Scientist: This site mixes exposed hydrophobic side chains with histidines and acidic loops, so a binder has to cover the greasy parts without stranding the polar ones. The target is a cupin domain-containing protein from Halomarina, possibly just one domain of it.

Target sequence: MAYRTAGIGETRSVIEDDDGELWPLHELLGTERLSLSVVDLAPGGRGTEHDHTGCDCEEVFLAVQGSVDIDCLQASGTVETVTLDEFEAVSLPPEQSRQLVNRSDEHVRVVVASTV

Starting minibinder: SESLKDFIRRALRDFERKLEEALERNRDDPRKRNAYEKAIRRLRRLLRREFRSDEDALRAYKKFVAELAWATPNFHELFRILLELVRSVREYMD

In silico complex, binder last:
């Protein structure tokens, strides 16, 4: 019944490579229907290209530090890039391929929220 | 006693068993089934690789973990199984 708080300093990033870090805040918050993570990408860092085909989930990326690109592979084979400056967001349907890419020379941070 | 590359392979096989059990528990939910099936296919591709050294195994393992972590945070049961794997390897190396 009590509220819960979580910060990225209270947990260890799941990712252990040089491209970035991912902190699954929802694991500490105990939410069952909402996923919430913070992502940090080093300069030039890349997330993994993926989609959620077969899921009825909604997903939003919100840039909170720096400017990040989302590369969206289309069915045609064309990559369309969405650039999010600080406090800009994109919503992604499950079938849309997405890959976070930091093309800047600074760290970027993105909040990733989705329904479970 | 056990080399890092052999431990990683054993840890990944244990992870495979846990994913297969979770897939069976969730087979009637198409979205969860699809997530588990994708994870298992990716894992089996990794397990078919011969690791040339401890460093090669660790690098391949870290890349695999990152790929799943990026793709699956909204599948909480799968993600918790991934966290168990990550914790196990960290404990071995510490």
């Amino acid at each position: 019944m009590a509220y819960r708080t979580a910060g990225i300093g209270e947990t260890r990033s799941v990712i252990e490579d040089d491209d970035g870090e991912l902190w699954p805040l929802h694991e500490l918050l105990g939410t069952e229907r909402l996923s919430l993570s913070v992502v940090d990408l080093a300069p030039g860092g890349r997330g993994t290209e993926h989609d959620h085909t077969g899921c009825d989930c909604e997903e939003v990326f919100l840039a909170v530090q720096g400017s990040v690109d989302i590369d969206c592979l289309q069915a045609s084979g064309t990559v369309e890039t969405v650039t999010l400056d600080e406090f800009e967001a994109v919503s992604l349907p499950p079938e849309q391929s997405r890959q976070l890419v930091n093309r800047s020379d600074e760290h970027v941070r993105v909040v990733v929220a989705s329904t479970v | 006693s056990e080399s890092l590359k052999d431990f990683i392979r054993r840890a990944l096989r244990d992870f495979e068993r846990k994913l297969e059990e979770a897939l069976e528990r969730n087979r009637d939910d198409p979205r969860k089934r699809n997530a588990y099936e994708k994870a298992i296919r990716r894992l089996r591709r990794l397990l078919r690789r011969e690791f040339r050294s401890d460093e090669d195994a660790l690098r391949a393992y870290k890349k695999f973990v990152a790929e799943l972590a990026w793709a699956t945070p909204n599948f909480h049961e799968l993600f918790r199984i991934l966290l168990e794997l990550v914790r196990s390897v960290r404990e071995y190396m510490d």

Colleague: The structures and the direction of every binding change are computed, and no measurement confirms them. At the start, binder helix 2 meets the target loop around C55, helix 3 lies against I15 and H50, and helix 4 covers V14, H26 and E27.

Scientist: What happens to binding when the binder carries L83V?

Colleague: It probably deteriorates. L83, in helix 4, rests against the target's V14 and E27. Valine only grazes V14 and no longer reaches E27, so it seems too short. The starting design remains the running best.

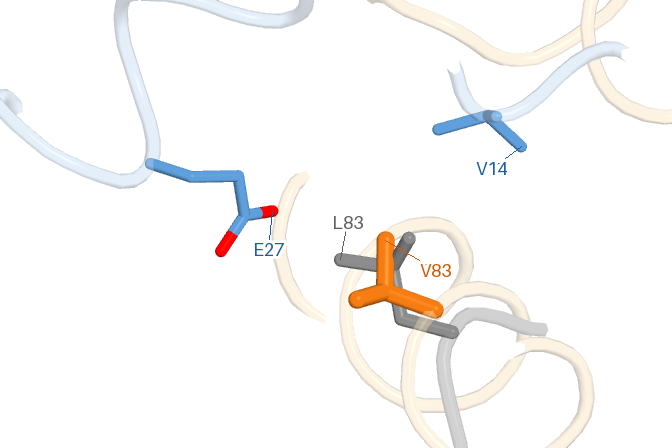
L83V beside target V14 and E27, with the old side chain gray, the new one orange and target residues blue. Only one of the repeated predictions is pictured each time, with dashes for its possible hydrogen bonds; a bond that most other predictions lack is treated as absent in the text.

Scientist: Is the N74F variant a poorer binder than the running best?

Colleague: Yes, it is predicted to be poorer. N74, in the loop between helices 3 and 4, sits lightly among target residues including S35, H52, C55 and S114. Phenylalanine leans on target H26 instead, and the salt bridges from binder R31 and K38 to target D56 and D51 disappear. The ring may be too bulky for asparagine's niche.

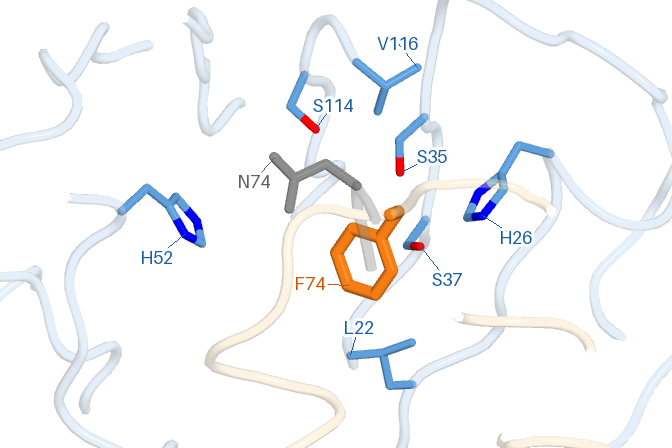
N74F with target H26, S35, H52 and S114.

Scientist: How would binding shift if the binder took on W70L and F79M?

Colleague: It would likely weaken. W70, in helix 3, fills a largely hydrophobic pocket lined by target I15, V39, L41, G47, T48 and L100, while leucine meets only L22. In helix 4, methionine keeps F79's contact with target P24 but trades V14 for H26 and E27. The whole binder shifts. Emptying the pocket is a plausible cause, though neither replacement is isolated.

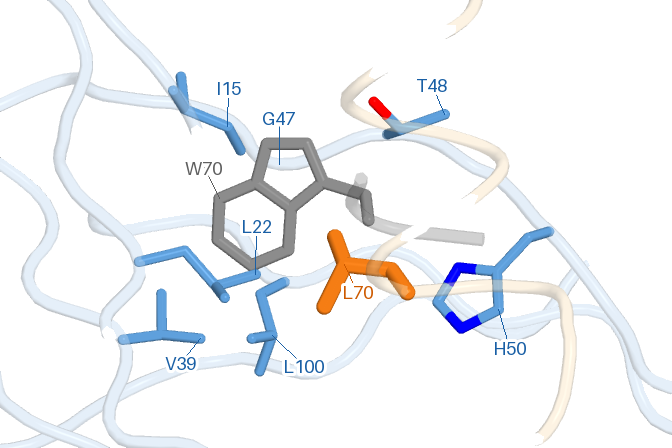
W70L with target I15, L22, V39, T48 and L100.

Scientist: What does R31K together with N74D do to binding?

Colleague: Binding probably deteriorates. R31, in helix 2, lies along target G54 and C55, forms a salt bridge with D56 and hydrogen-bonds to the V116 backbone. Lysine keeps the charge but merely rests against D56. Aspartate stays roughly where N74 was, bringing a negative charge to an already acidic region. Either change could be responsible.

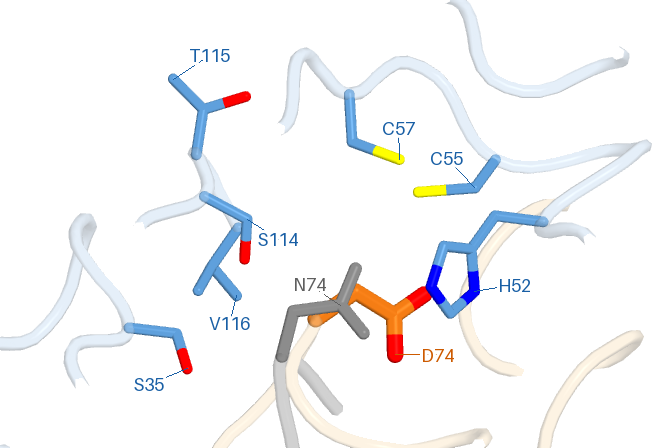
N74D with target S35, H52, C55, C57 and S114.

Scientist: Does P30A make a poorer binder?

Colleague: No, the prediction is an equivalent one, and the running best stays. Neither proline nor alanine at this helix 2 position keeps steady contact with the target. The neighbouring R31 loses its salt bridge to target D56, which suggests that bridge is dispensable.

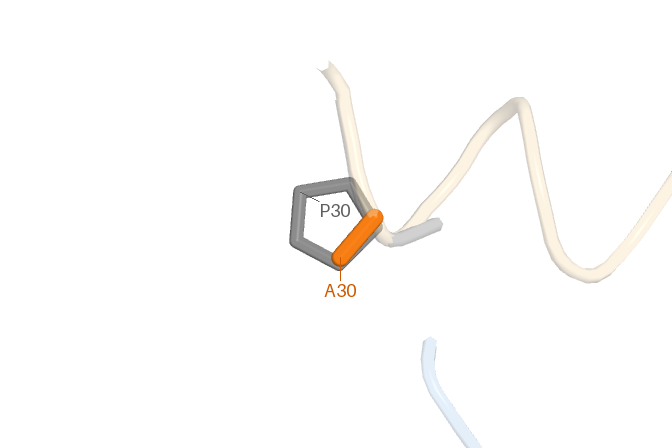
P30A, with no target residue close enough to be drawn.

Scientist: How would binding shift with A71E?

Colleague: It would probably not shift, so alanine stays. Both side chains, at the end of helix 3, touch target H50, and the carboxylate finds no salt bridge. Binder N34 loses its hydrogen bond to the target's T53 backbone, and K38 its bridge to D51, at no evident net cost.

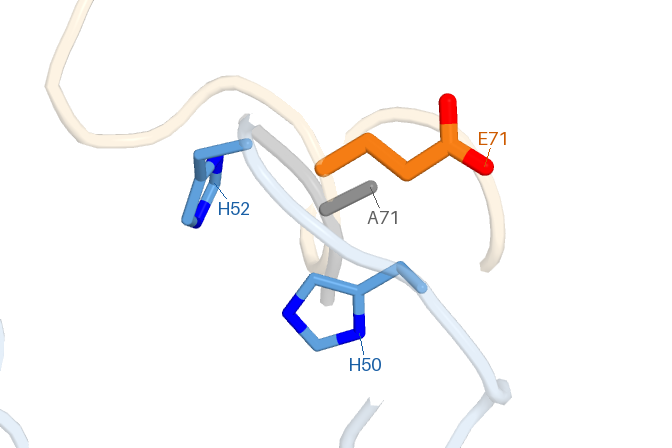
A71E beside target H50 and H52.

Scientist: What happens when the binder carries P30E and P73E?

Colleague: Binding probably stays level, and neither is kept. Position 30 still has no steady partner. In the loop, P73 makes backbone hydrogen bonds with target H26 and S35. Glutamate loses the H26 bond and adds a side-chain bond to S35, but approaches the like charge of target E59. Gain and penalty may cancel.

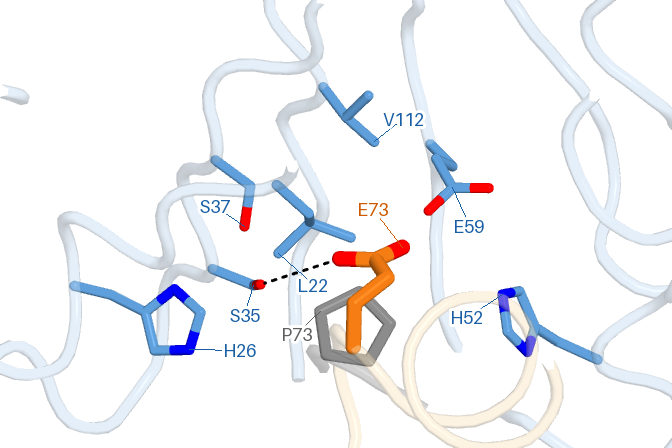
P73E with target H26, S35 and E59.

Scientist: Is the variant with R31M and A71F poorer than the running best?

Colleague: Yes, it is expected to bind less well. Methionine still lies along target G54 and C55, but cannot make arginine's polar links to D56 and V116. Phenylalanine touches target H50, as alanine does, and finds no further partner. Lost bonding or added bulk could explain the result.

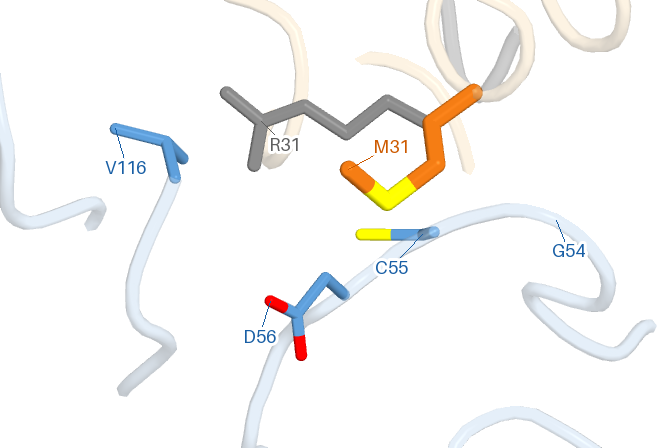
R31M with target G54, C55, D56 and V116.

Scientist: How would binding respond to L83F?

Colleague: It would likely weaken. Leucine's firm contact with target V14 and E27 gives way to glancing touches on T11, R12 and V14. Since valine also loses E27 and fares worse, fit against V14 and E27 seems to matter more than hydrophobic bulk.

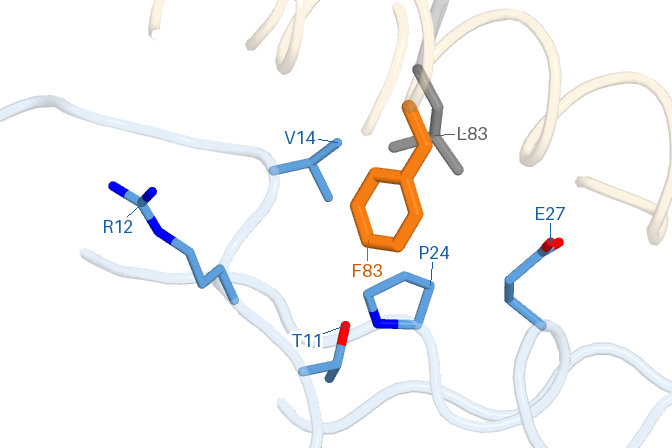
L83F with target T11, R12, V14 and E27.

Scientist: What happens to binding with P73L?

Colleague: It probably improves, and this design becomes the running best. Leucine gives up proline's backbone bond to target H26, keeps the one to S35, and settles against L22. That added hydrophobic contact, without the charge glutamate brings near E59, is the likely benefit. Nearby, binder W70 trades target L41 for closer contact with H50.

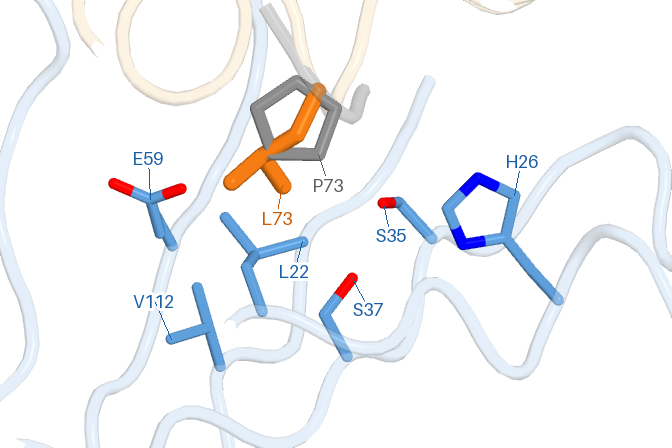
P73L with target L22, H26 and S35.

Scientist: Is a variant adding W70Y and L83H a poorer binder than that?

Colleague: No, it is predicted to be better, and both join L73 in the running best. Tyrosine keeps tryptophan's contacts with target I15, V39, G47, T48 and H50, giving up L22 and L100. Histidine still covers target V14 and now hydrogen-bonds to E27, while binder R80 loses its salt bridge there. Binder K62, V65 and A69 close in on target E16, V14 and I15. A smaller ring may seat helix 3 better, and histidine suits a partly acidic patch, but the credit cannot be divided.

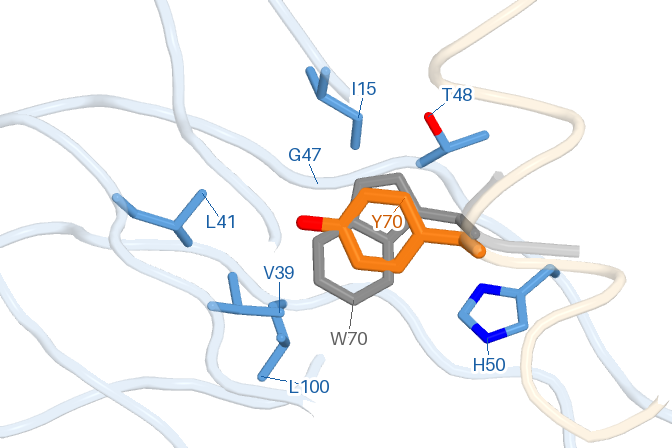
W70Y with target I15, V39, G47, T48 and H50.

Scientist: How would binding shift if the binder took on N34H?

Colleague: It would probably hold steady, so asparagine stays. In the running best, this helix 2 residue only skims target T53 and G54, and histidine skims T53 alone. There seems little to gain or lose in that exchange.

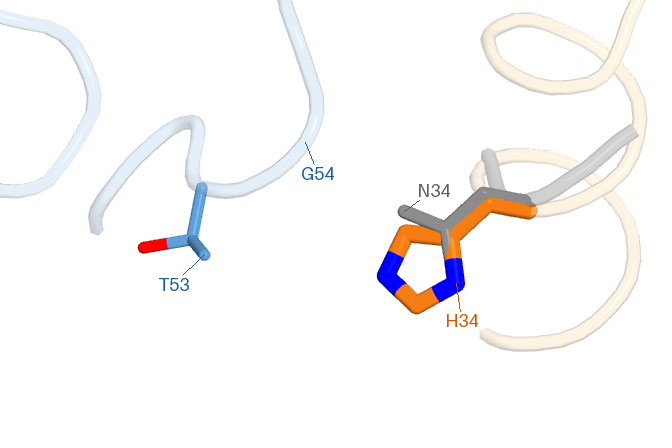
N34H near target T53 and G54.

Scientist: What does H76A do to binding?

Colleague: Binding probably deteriorates. H76, at the start of helix 4, nestles against target H26, S35 and V116. Alanine only brushes H26 and V116, presumably leaving a gap. Binder N74 gains a hydrogen bond to target H52, but that does not appear to compensate.

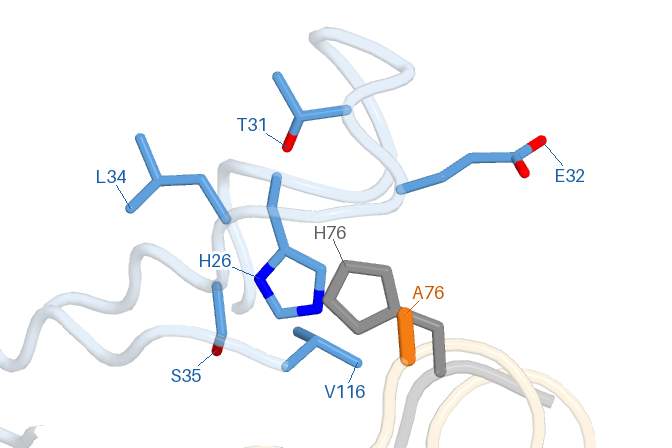
H76A with target H26, S35 and V116.

Scientist: Does combining H76S and V86W give a poorer binder?

Colleague: Yes, a far poorer one by prediction. Serine retains just a faint touch on target H26. Further along helix 4, V86 rests on target V14, whereas tryptophan lies against E16, and binder K62 and V65 lose their hold on E16 and V14. The drop exceeds that with H76A, so the large ring may crowd helix 3 away, though serine's own share is unknown.

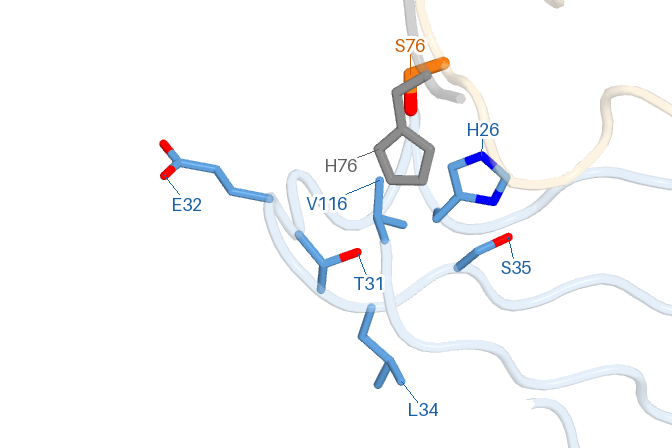
H76S with target H26, S35 and V116.

Scientist: How would binding shift with A69I?

Colleague: It would likely weaken. A69, in helix 3, touches target I15, and isoleucine extends to V14 and L22 as well. Yet binder V65 loses target V14, A71 loses its backbone bond to H52, and H76 loses S35. The branched side chain may act as a wedge, making its own contacts at its neighbours' expense.

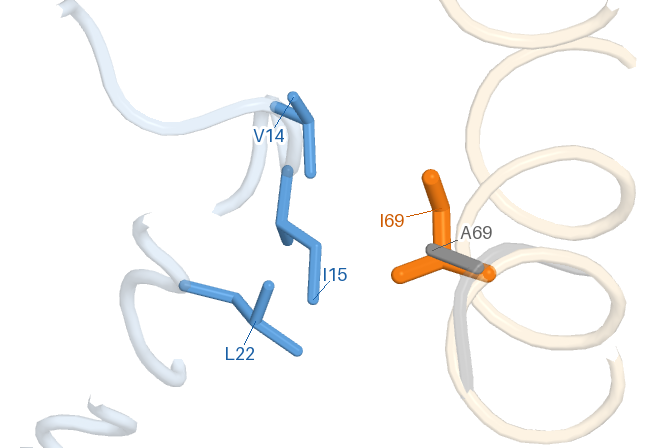
A69I with target V14, I15 and L22.

Scientist: What happens when the binder carries N74F and H76K?

Colleague: Binding probably deteriorates. This time phenylalanine presses against target H52, C55 and C57, which asparagine only grazes. Lysine forms a salt bridge with target E32 but abandons histidine's seat on H26, S35 and V116. The new contacts seem not to repay that loss, although N74F is also unfavorable alone in the starting design.

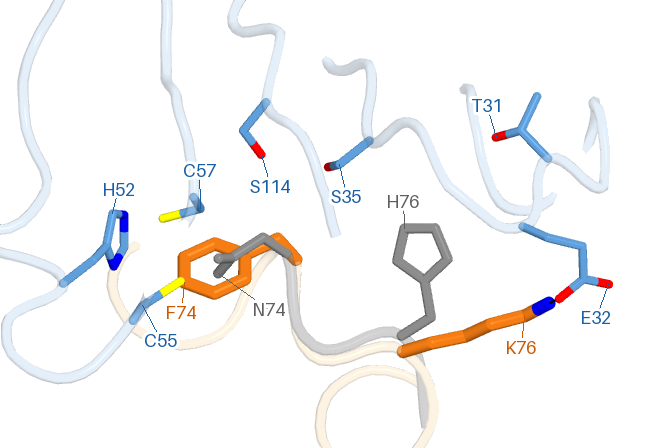
N74F and H76K with target E32, S35, H52, C55 and C57.

Scientist: Is the variant with R31M and H83R poorer than the running best?

Colleague: Yes, the prediction is weaker binding. Methionine touches target C55 and D56 but lacks R31's hydrogen bond to the V116 backbone. Arginine at 83 keeps target V14, adds P24, hydrogen-bonds to T11 and turns the E27 bond into a salt bridge. Those contacts look favorable and do not explain the decline. Binder L73 and F79 do lose target L22 and E27, and R31M is a suspect, but it never appears alone.

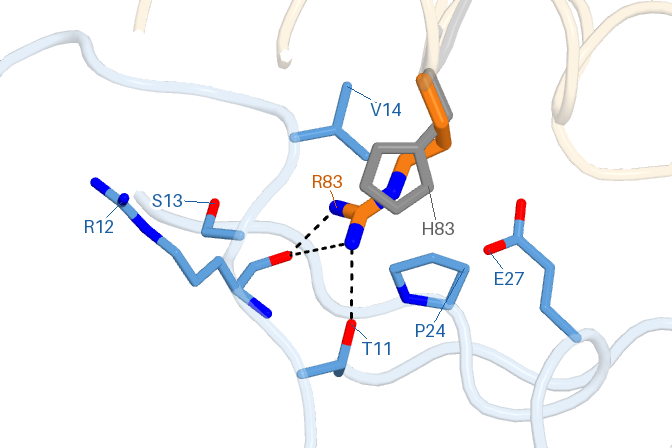
H83R with target T11, V14, P24 and E27.

Scientist: Which design is best overall?

Colleague: The one carrying W70Y, P73L and L83H. It is predicted to bind far better than the start, with a confidently modelled interface.

Final sequence: SESLKDFIRRALRDFERKLEEALERNRDDPRKRNAYEKAIRRLRRLLRREFRSDEDALRAYKKFVAELAYATLNFHELFRILHELVRSVREYMD

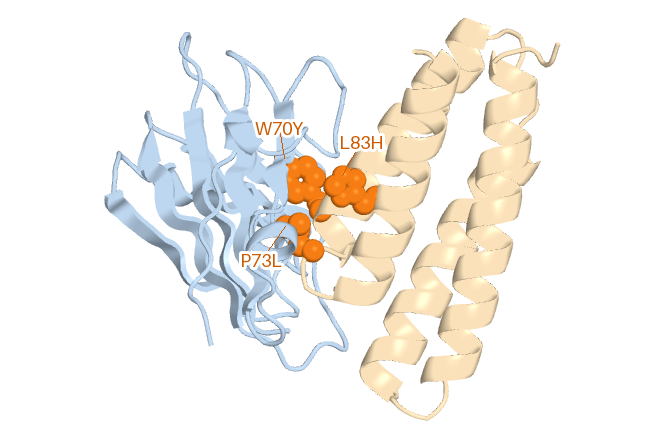
The final complex, with the target pale blue, the binder pale orange and the side chains that differ from the start as orange spheres.

Scientist: So what does this target want from a binder?

Colleague: The predictions favor close-fitting side chains around its hydrophobic patches. Binder position 70 suits an aromatic ring against target I15, V39, T48 and H50, with tyrosine in the best design. Position 73 suits leucine, which there meets target L22, S37 and V112 while its backbone bonds to S35. Histidine at 76 fills the space by target H26 and V116, and histidine at 83 covers V14 while bonding to E27. Binder V65, F79 and V86 complete the cover over V14, and A69 fits against I15.

At the edges, binder R90 pairs with target E16, and R31 looks worth keeping for its bond to the V116 backbone, although its replacements all come with another change. Positions 30, 34 and 71 tolerate the modest changes seen without gaining from them.

The predictions argue against shrinking 76, putting valine or phenylalanine at 83, or adding bulk at 69 or 74. Paired replacements also caution against leucine at 70 and tryptophan at 86. An extra contact or salt bridge is no reliable gain when it costs the fit of neighbouring residues.